# Mutating an antibody Fv against HypC

The target was hydrogenase assembly protein HypC: MCLAMPMKIKTIDGKTASCDAGGLTQSVRIDFIEDALPGDYVMVHAGFAIEKMSEKEAKENLELLEEIQNAL

The starting Fv, numbered sequentially along each chain: VH: QVQLVQSGAEVKKPGASVKVSCKASGYLSEYAIDHWVRQAPGQGLEWMGYIVPHNGKINYHQNFKDRVTMTRDTSISTAYMELSRLRSDDTAVYYCARLEIDLELNSISGPWGQGTTVTVSS VL: DIVMSQSPSSLSASVGDRVTITCKSSQSLDLSDEGIQFLAWYQQKPGKSPKLLIYWASIRASGVPDRFSGSGSGTDFTLTISSLQPEDFATYYCQQFFRDDTFGQGTKLEIK

Predicted complex (target, then binder):
């Protein structure tokens, strides 16, 4: 099972973006994001960006995910 | 399971337009892409474009860009593809195909409609 | 457009045979450090709509039998049917979904 993960858009090539989260880089489809730009934070699930989020929200979500993983 | 049901067969004259509908039913994801694909008799699959139901984002293949319009009505979970200025080589079966993301299973599903035969003849 | 080329265009085989179909793309279908491949395989039986078999080059869709497997990376991809069954006689298409979604020309698998 993969958790949804906040990532930062680094580059965009058409409908595909290169995204990063703490050293993890992933190709991501951005079809669901209307106005994606490099530097935006997105929640990534199953290889797709599903929504934009603020930098603050992204950092808070990453902290929560790390706490969940450490408690396992 | 998501099911896609398309409108019935159409016979058109050259120069006319056709509008094919595709109704989705079942437990629908808001993370879906509705593709339109056609298949001429005895031929392979030809991608025409897509529409994202949630936000209306569109991507048309260049070969159809000036003749195709894809729309949707989210209130009845229905996508539409309209092809104008029909010619005889537009005779084909037209399919809708949905790519859906299942957030719980972290997986992709891809149901297809049953197809709509469009015949363009004088 | 990314051009998808399938080989062979058709083949005849017997029930129980192992069958391999190849698909080549004109451009690499991965941009990720993780090597995710934006490649799918479809099965289409006469008079029916296509059915998704494999996505991300190697992941079987729900309900697809274990005898179907996909492999490959970059530009070279393979669909394998390990022990052909009577219901597997169909046309098979590869599809890239990296951008502008294009299909291969199809491989028709016929009973010998």
């Amino acid at each position: 099972m993969c958790l949804a993960m906040p990532m930062k858009i680094k580059t965009i090539d058409g409908k595909t973006a290169s995204c990063d989260a703490g050293g993890l880089t992933q190709s991501v489809r951005i079809d669901f994001i209307e106005d994606a730009l490099p530097g935006d934070y997105v929640m990534v699930h199953a290889g797709f960006a599903i929504e934009k989020m603020s930098e603050k929200e992204a950092k808070e979500n990453l902290e929560l995910l790390e706490e969940i993983q450490n408690a396992l | 399971q998501v099911q896609l049901v398309q409108s019935g067969a159409e016979v058109k004259k050259p120069g006319a337009s056709v509008k094919v509908s595709c109704k989705a039913s079942g437990y629908l994801s808001e993370y879906a892409i509705d593709h339109w694909v056609r298949q001429a008799p005895g031929q392979g699959l030809e991608w025409m474009g897509y529409i994202v139901p949630h936000n209306g984002k569109i991507n048309y293949h260049q070969n159809f860009k000036d003749r195709v319009t894809m729309t949707r009505d989210t209130s009845i979970s229905t996508a539409y593809m309209e092809l104008s200025r029909l010619r005889s080589d537009d005779t084909a079966v037209y399919y809708c195909a949905r790519l859906e993301i299942d957030l719980e299973l972290n997986s992709i599903s891809g149901p297809w409609g049953q197809g709509t035969t469009v015949t363009v003849s004088s | 457009d990314i051009v998808m080329s399938q080989s062979p265009s058709s083949l005849s085989a017997s029930v129980g045979d192992r069958v391999t179909i190849t698909c080549k793309s004109s451009q690499s279908l991965d941009l990720s450090d993780e090597g995710i491949q934006f490649l799918a395989w479809y099965q289409q039986k006469p008079g029916k709509s296509p059915k998704l078999l494999i996505y991300w080059a190697s992941i079987r869709a729900s309900g697809v039998p274990d005898r179907f497997s996909g492999s490959g990376s970059g530009t070279d991809f393979t669909l394998t049917i390990s022990s052909l069954q009577p219901e597997d006689f169909a046309t098979y298409y590869c599809q890239q979904f990296f951008r502008d979604d294009t299909f291969g020309q199809g491989t028709k698998l016929e009973i010998k």

All structures and binding outcomes here were computed, and none was checked by experiment.

## Round 1: heavy L103->D and light W56->R

Heavy L103 in CDR-H3 rested against target H45 and I50, and light W56 in CDR-L2 against target A46. The predicted outcome of swapping in aspartate and arginine was no real change in binding, so the starting design stayed the template.

Heavy D103 only grazed target H45, while light R56 still reached A46. Elsewhere, heavy Y31 gained a hydrogen bond to target E51 and some CDR-H2 packing disappeared, so gains and losses may have cancelled.

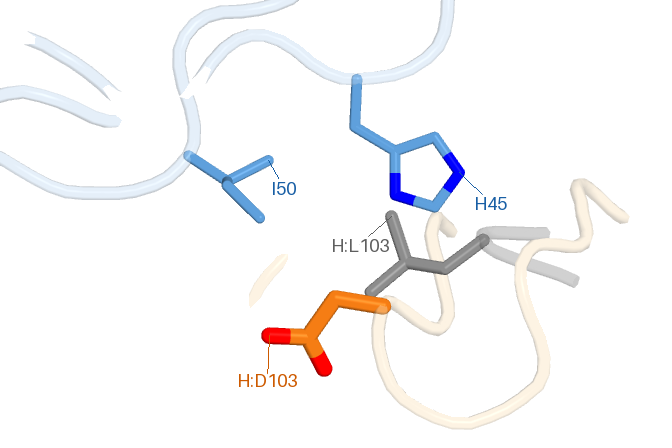
Heavy L103->D beside target H45 and I50, with the old side chain gray, the new one orange and target residues blue. The close-ups each come from a single predicted structure, whose polar contacts are dashed; the text follows the consensus of the predictions, so the two can differ.

## Round 2: heavy L103->P and heavy S107->T

The same leucine became proline, and S107, a CDR-H3 residue with no lasting target contact, became threonine. The pair probably made no difference to predicted binding and was not kept.

P103 lost target I50 but stayed against H45 and hydrogen bonded to it through the backbone, plausibly an even trade. T107 remained unengaged.

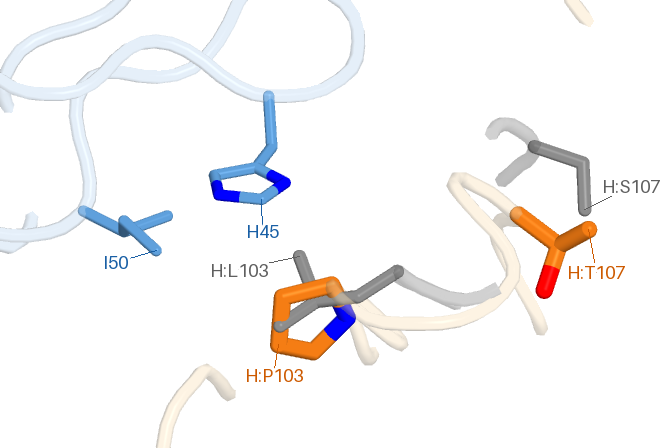
Heavy L103->P and S107->T with target H45 and I50.

## Round 3: heavy A32->D and heavy L103->D

Aspartate replaced both A32 in CDR-H1, which brushed target F32, and L103, which lay on target H45 and I50. Against the target, this variant was predicted to perform worse than the template.

It could not be placed reliably. Since L103->D had been tolerated in round 1, suspicion fell on A32->D, which would put a charge beside an aromatic ring.

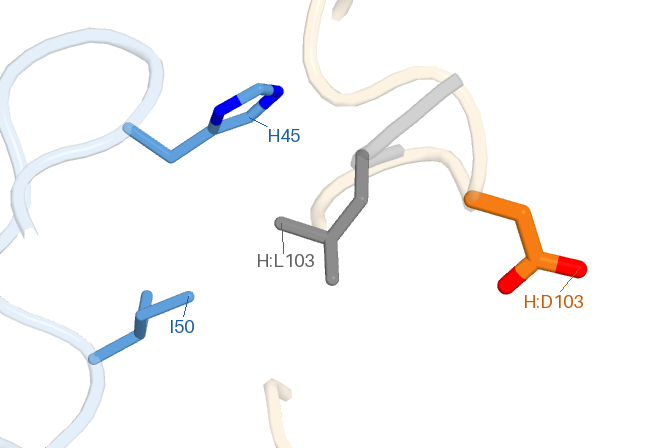
Heavy L103->D with target H45 and I50.

## Round 4: heavy Y31->I

Y31 in CDR-H1 leaned on target F32 and I50. The computed outcome of changing it to isoleucine was a loss of binding.

The model gave no dependable binding geometry. Hydrophobicity alone was apparently not enough here, perhaps because a short, branched side chain cannot cover the surface that a tyrosine ring does.

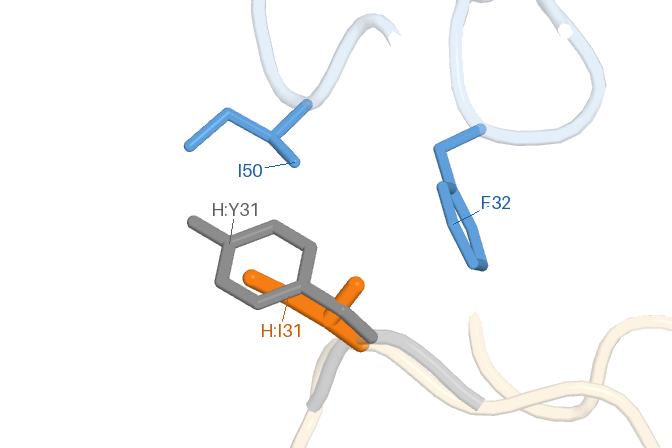
Heavy Y31->I with target F32 and I50.

## Round 5: heavy I101->V and light D30->S

Heavy I101 in CDR-H3 sat against target F32 and F48, while light D30 in CDR-L1 had no consistent partner. Going to valine and serine probably improved binding, as modelled, and this variant became the template.

Heavy V101 kept both phenylalanines. Light S30 skimmed target S27, and neighboring L31 gained packing with target S18 and a backbone hydrogen bond to S27, although heavy V52 lost target D31. CDR-L1 may have settled closer to the target's strands, but neither mutation was tested alone.

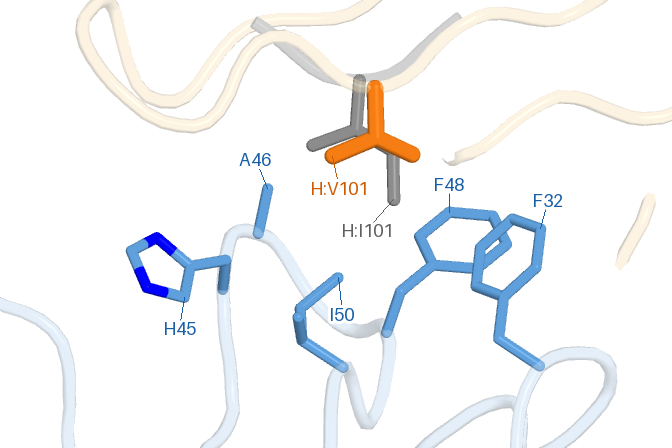
Heavy I101->V among target F32, H45, A46, F48 and I50.

## Round 6: heavy L103->D and light L31->F

Heavy L103, on target H45 and I50, again became aspartate, and light L31, on target S18 and S27, became phenylalanine. The variant performed worse than the template in the prediction.

Light F31 added target T16 and A17, while heavy D103 exchanged target I50 for a backbone hydrogen bond to H45. These contacts did not explain the drop, though the ring may have fitted awkwardly.

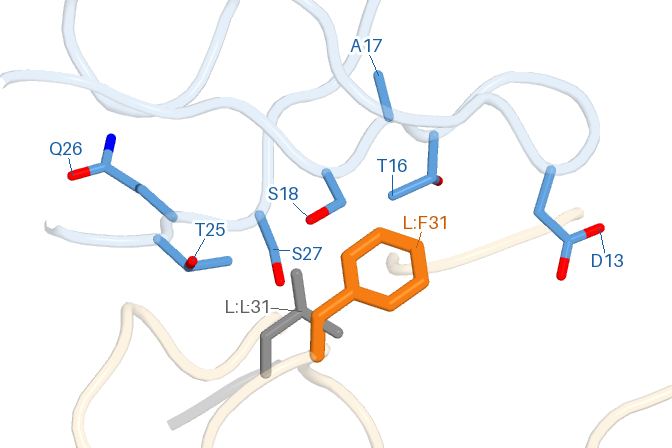
Light L31->F near target T16, A17, S18 and S27.

## Round 7: heavy I33->L and light F98->G

Heavy I33 in CDR-H1 contacted target D31 and F32, and light F98 in CDR-L3 met target T16 through packing and a backbone hydrogen bond. With leucine and glycine in their places, the predicted outcome was weaker binding.

Heavy L33 extended to target F48, but light G98 hardly reached K15 and T16, and light L31 slipped off target S18. Removing the ring and loosening the loop seemed the likelier cost.

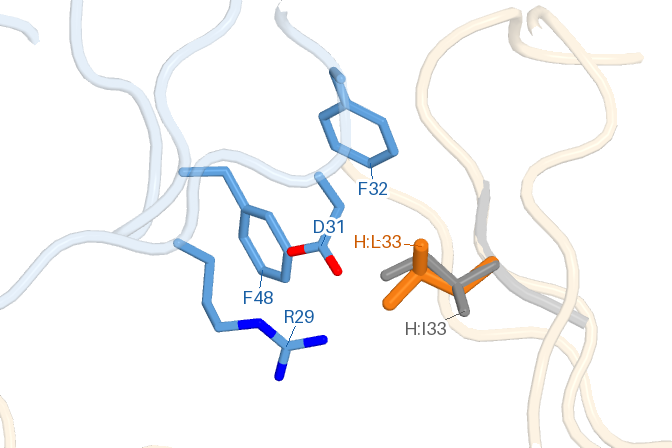
Heavy I33->L with target R29, D31, F32 and F48.

## Round 8: heavy I33->Q and heavy L99->I

I33, against target D31 and F32, became glutamine, and L99 in CDR-H3, against target F48, became isoleucine. Together they probably impaired modelled binding.

Q33 hydrogen bonded to target D31 and kept F32, but I99 nearly lost F48. Heavy Y50 shifted from target K15 toward R29 and D31. The new polar bonds may not have repaid the poorer cover of the aromatic patch.

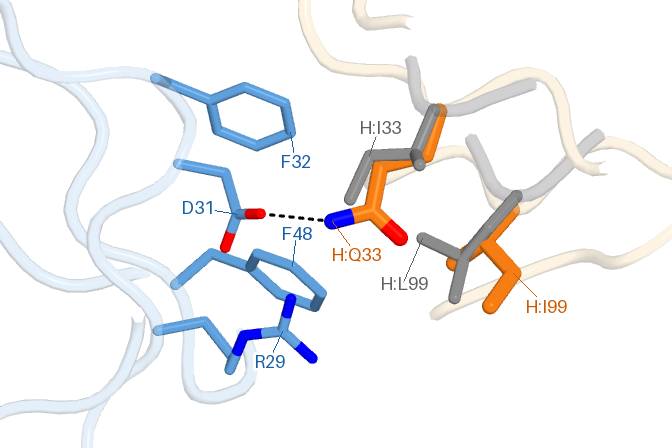
Heavy I33->Q and L99->I with target R29, D31, F32 and F48.

## Round 9: heavy V101->W and light W56->I

Heavy V101, nestled against target F32 and F48, became tryptophan, and light W56, on target A46, became isoleucine. This variant was predicted to perform far worse than the template.

No trustworthy complex emerged. Light position 56 had accepted arginine in round 1, so the simplest reading was that tryptophan overfilled a space suited to valine or isoleucine.

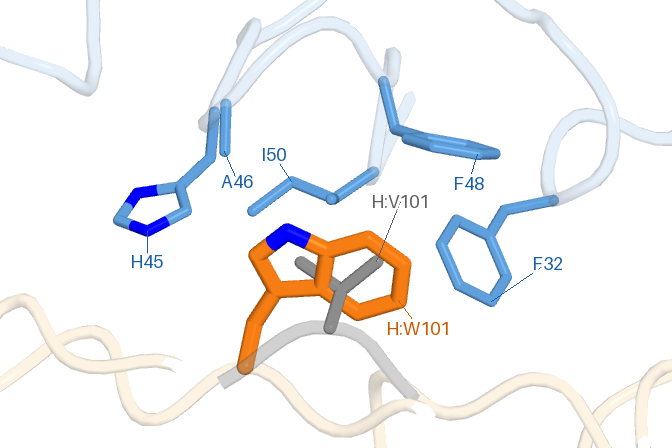
Heavy V101->W among target F32, H45, A46, F48 and I50.

## Round 10: heavy L103->E and light L31->I

Glutamate replaced heavy L103 at target H45 and I50, and isoleucine replaced light L31 at target S18 and S27. The modelled outcome was a loss of binding.

Both residues kept their partners, so the contacts offered no explanation. A charge beside target I50 or branching close to the CDR-L1 backbone could have been responsible.

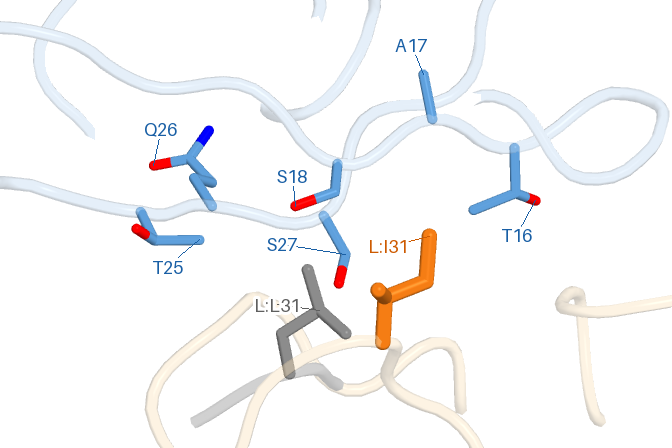
Light L31->I near target S18, S27 and their neighbors.

## Round 11: light F97->L

F97 in CDR-L3 held target R29 through a backbone hydrogen bond. Leucine here probably improved predicted binding, and it was carried into the template.

That bond persisted, and the changes appeared elsewhere. Heavy I33 reached target F48, light S30 hydrogen bonded to target S27, and light L31 moved its packing from target S27 to T16. Heavy L99 and light W56 lost target F48 and A46, respectively. The smaller side chain presumably acted indirectly, letting the loops reseat.

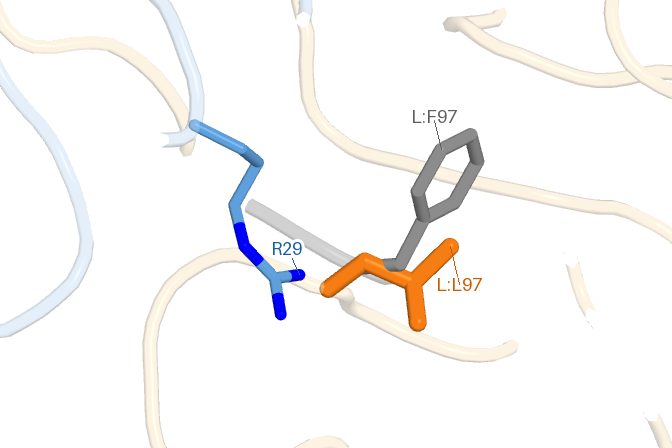
Light F97->L with target R29.

## Round 12: heavy H54->Y and light F38->Y

Heavy H54 in CDR-H2 only grazed target F32, whereas light F38 in CDR-L1 lay across target T16, S27, V28 and R29. The double tyrosine variant performed worse than the template in the model.

Heavy Y54 just brushed target E34. Light Y38 hydrogen bonded to the backbone of target S27 and G47 but left T16 and V28, and light L31 lost target T16 and A17. Accommodating the hydroxyl may have displaced CDR-L1.

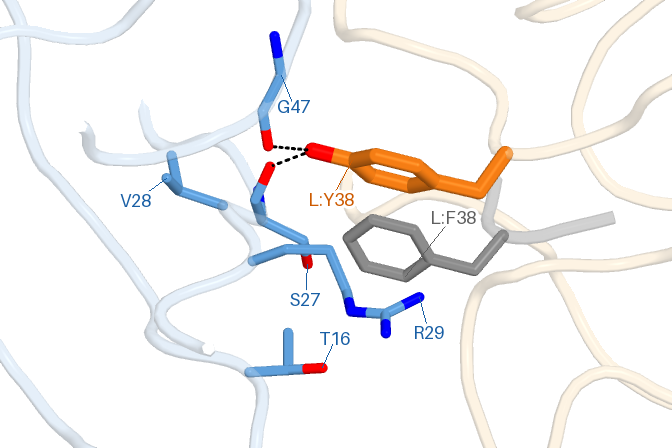
Light F38->Y with target T16, S27, V28, R29 and G47.

## Round 13: heavy L103->M and light D101->Y

Heavy L103, on target H45 and I50, became methionine, and light D101 in CDR-L3, salt bridged to target R29, became tyrosine. The computed outcome was reduced binding.

Methionine preserved the leucine's contacts. Light Y101 hydrogen bonded to target R29 and D31, while heavy N55 and K57 lost their bonds to the target backbone. Giving up the charge pair was a likely cause.

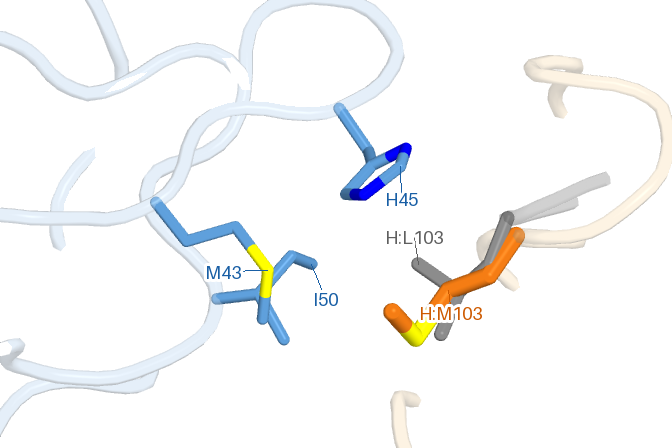
Heavy L103->M with target M43, H45 and I50.

## Round 14: heavy L103->F and light D101->R

This time phenylalanine went in beside target H45 and I50, and arginine replaced the aspartate paired with target R29. By prediction, these mutations probably impaired binding severely.

The complex could not be modelled with confidence. Repulsion between light R101 and target R29 was the natural suspect, though the bulkier ring could have contributed.

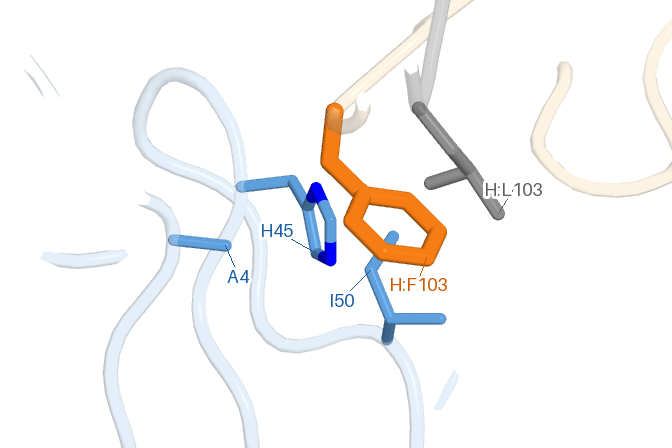
Heavy L103->F, laid onto the template's pose, with target A4, H45 and I50.

## Round 15: heavy Y31->I and heavy I33->V

Y31 covered target F32 and I50, and I33 covered target D31, F32 and F48. With isoleucine and valine there, the variant was predicted to perform far worse than the template.

Its placement was too uncertain to read contacts from. Y31->I had already hurt alone, and trimming another neighbor of target F32 may have compounded that.

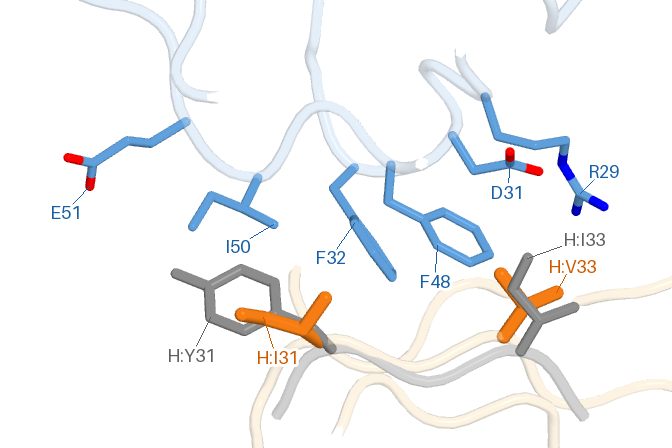
Heavy Y31->I and I33->V around target D31, F32, F48 and I50.

## Round 16: heavy K57->H and light S32->N

Heavy K57 in CDR-H2 hydrogen bonded to the backbone of target I33. Light S32 in CDR-L1 touched target T25 and bonded to S27 through its own backbone. The predicted outcome of histidine and asparagine was essentially unchanged binding, and the template stood.

Heavy H57 bonded instead to target E34 and the D31 backbone, and light N32 added a hydrogen bond to target S27. Such bonds may gain little where they compete with water.

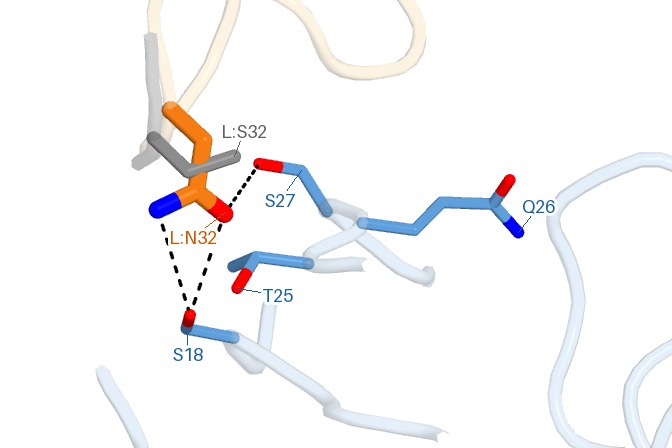
Light S32->N with target S18, T25, Q26 and S27.

## Round 17: light F98->Y

F98 rested on target T16. Tyrosine probably made no difference to computed binding and was not carried forward.

Y98 kept that packing and hydrogen bonded to target D13. Taken with the glycine variant in round 7, this suggested that the ring mattered and the hydroxyl was optional.

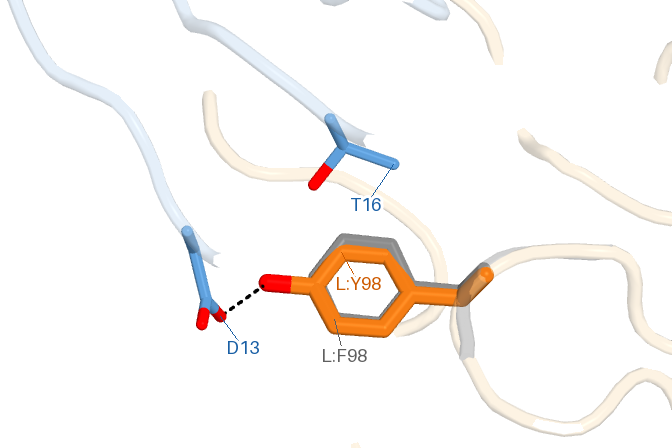
Light F98->Y with target D13 and T16.

## Round 18: light S32->V and light D101->E

S32, at target T25 and S27, became valine, and D101, paired with target R29, became glutamate. This variant was predicted to perform better than the template and replaced it.

V32 lay against target T25 and Q26, giving up the backbone bond to S27. E101 formed salt bridges with both target K15 and R29, plausibly through its longer reach. Light I36 and R99 gained backbone hydrogen bonds to target Q26 and K15, respectively, and heavy N106 reached target A4. Either mutation, or both, could have supplied the gain.

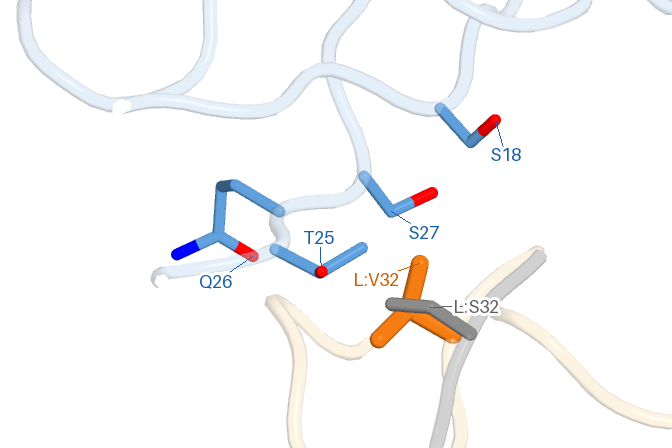
Light S32->V with target S18, T25, Q26 and S27.

## The final design and what HypC wanted

The round 18 variant was the best overall, with far better predicted binding than the start. It carried heavy I101->V and light D30->S, S32->V, F97->L and D101->E.

Final sequence: VH: QVQLVQSGAEVKKPGASVKVSCKASGYLSEYAIDHWVRQAPGQGLEWMGYIVPHNGKINYHQNFKDRVTMTRDTSISTAYMELSRLRSDDTAVYYCARLEVDLELNSISGPWGQGTTVTVSS VL: DIVMSQSPSSLSASVGDRVTITCKSSQSLSLVDEGIQFLAWYQQKPGKSPKLLIYWASIRASGVPDRFSGSGSGTDFTLTISSLQPEDFATYYCQQLFRDETFGQGTKLEIK

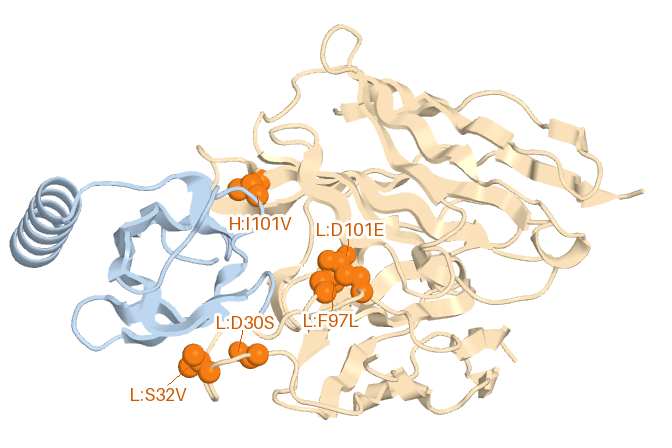
The final complex, with the target pale blue, the binder pale orange and side chains that differ from the start as orange spheres.

On the heavy side, the predictions favored well-fitted hydrophobic cover for target F32, F48 and I50: tyrosine at 31, isoleucine at 33 and a compact aliphatic residue at 101. Heavy Y50, N55 and K57 added hydrogen bonds around target D31 and I33, and heavy N106 engaged the target's N-terminus. Heavy 103 looked more tolerant, though no variant replacing its leucine came out ahead.

On the light side, they favored an acid at 101 facing target K15 and R29, alongside R99 paired with target D13. Leucine at 31, valine at 32, phenylalanine at 38 and an aromatic ring at 98 lined the target's strands, and leucine was preferred to phenylalanine at 97.

The predictions argued against losing the ring at heavy 31. With less certainty, because the mutations came in pairs, they also disfavored bulk at heavy 101, an acid at heavy 32, tyrosine at light 38, glycine at light 98, and replacing the acid at light 101 with a neutral or especially a positive residue.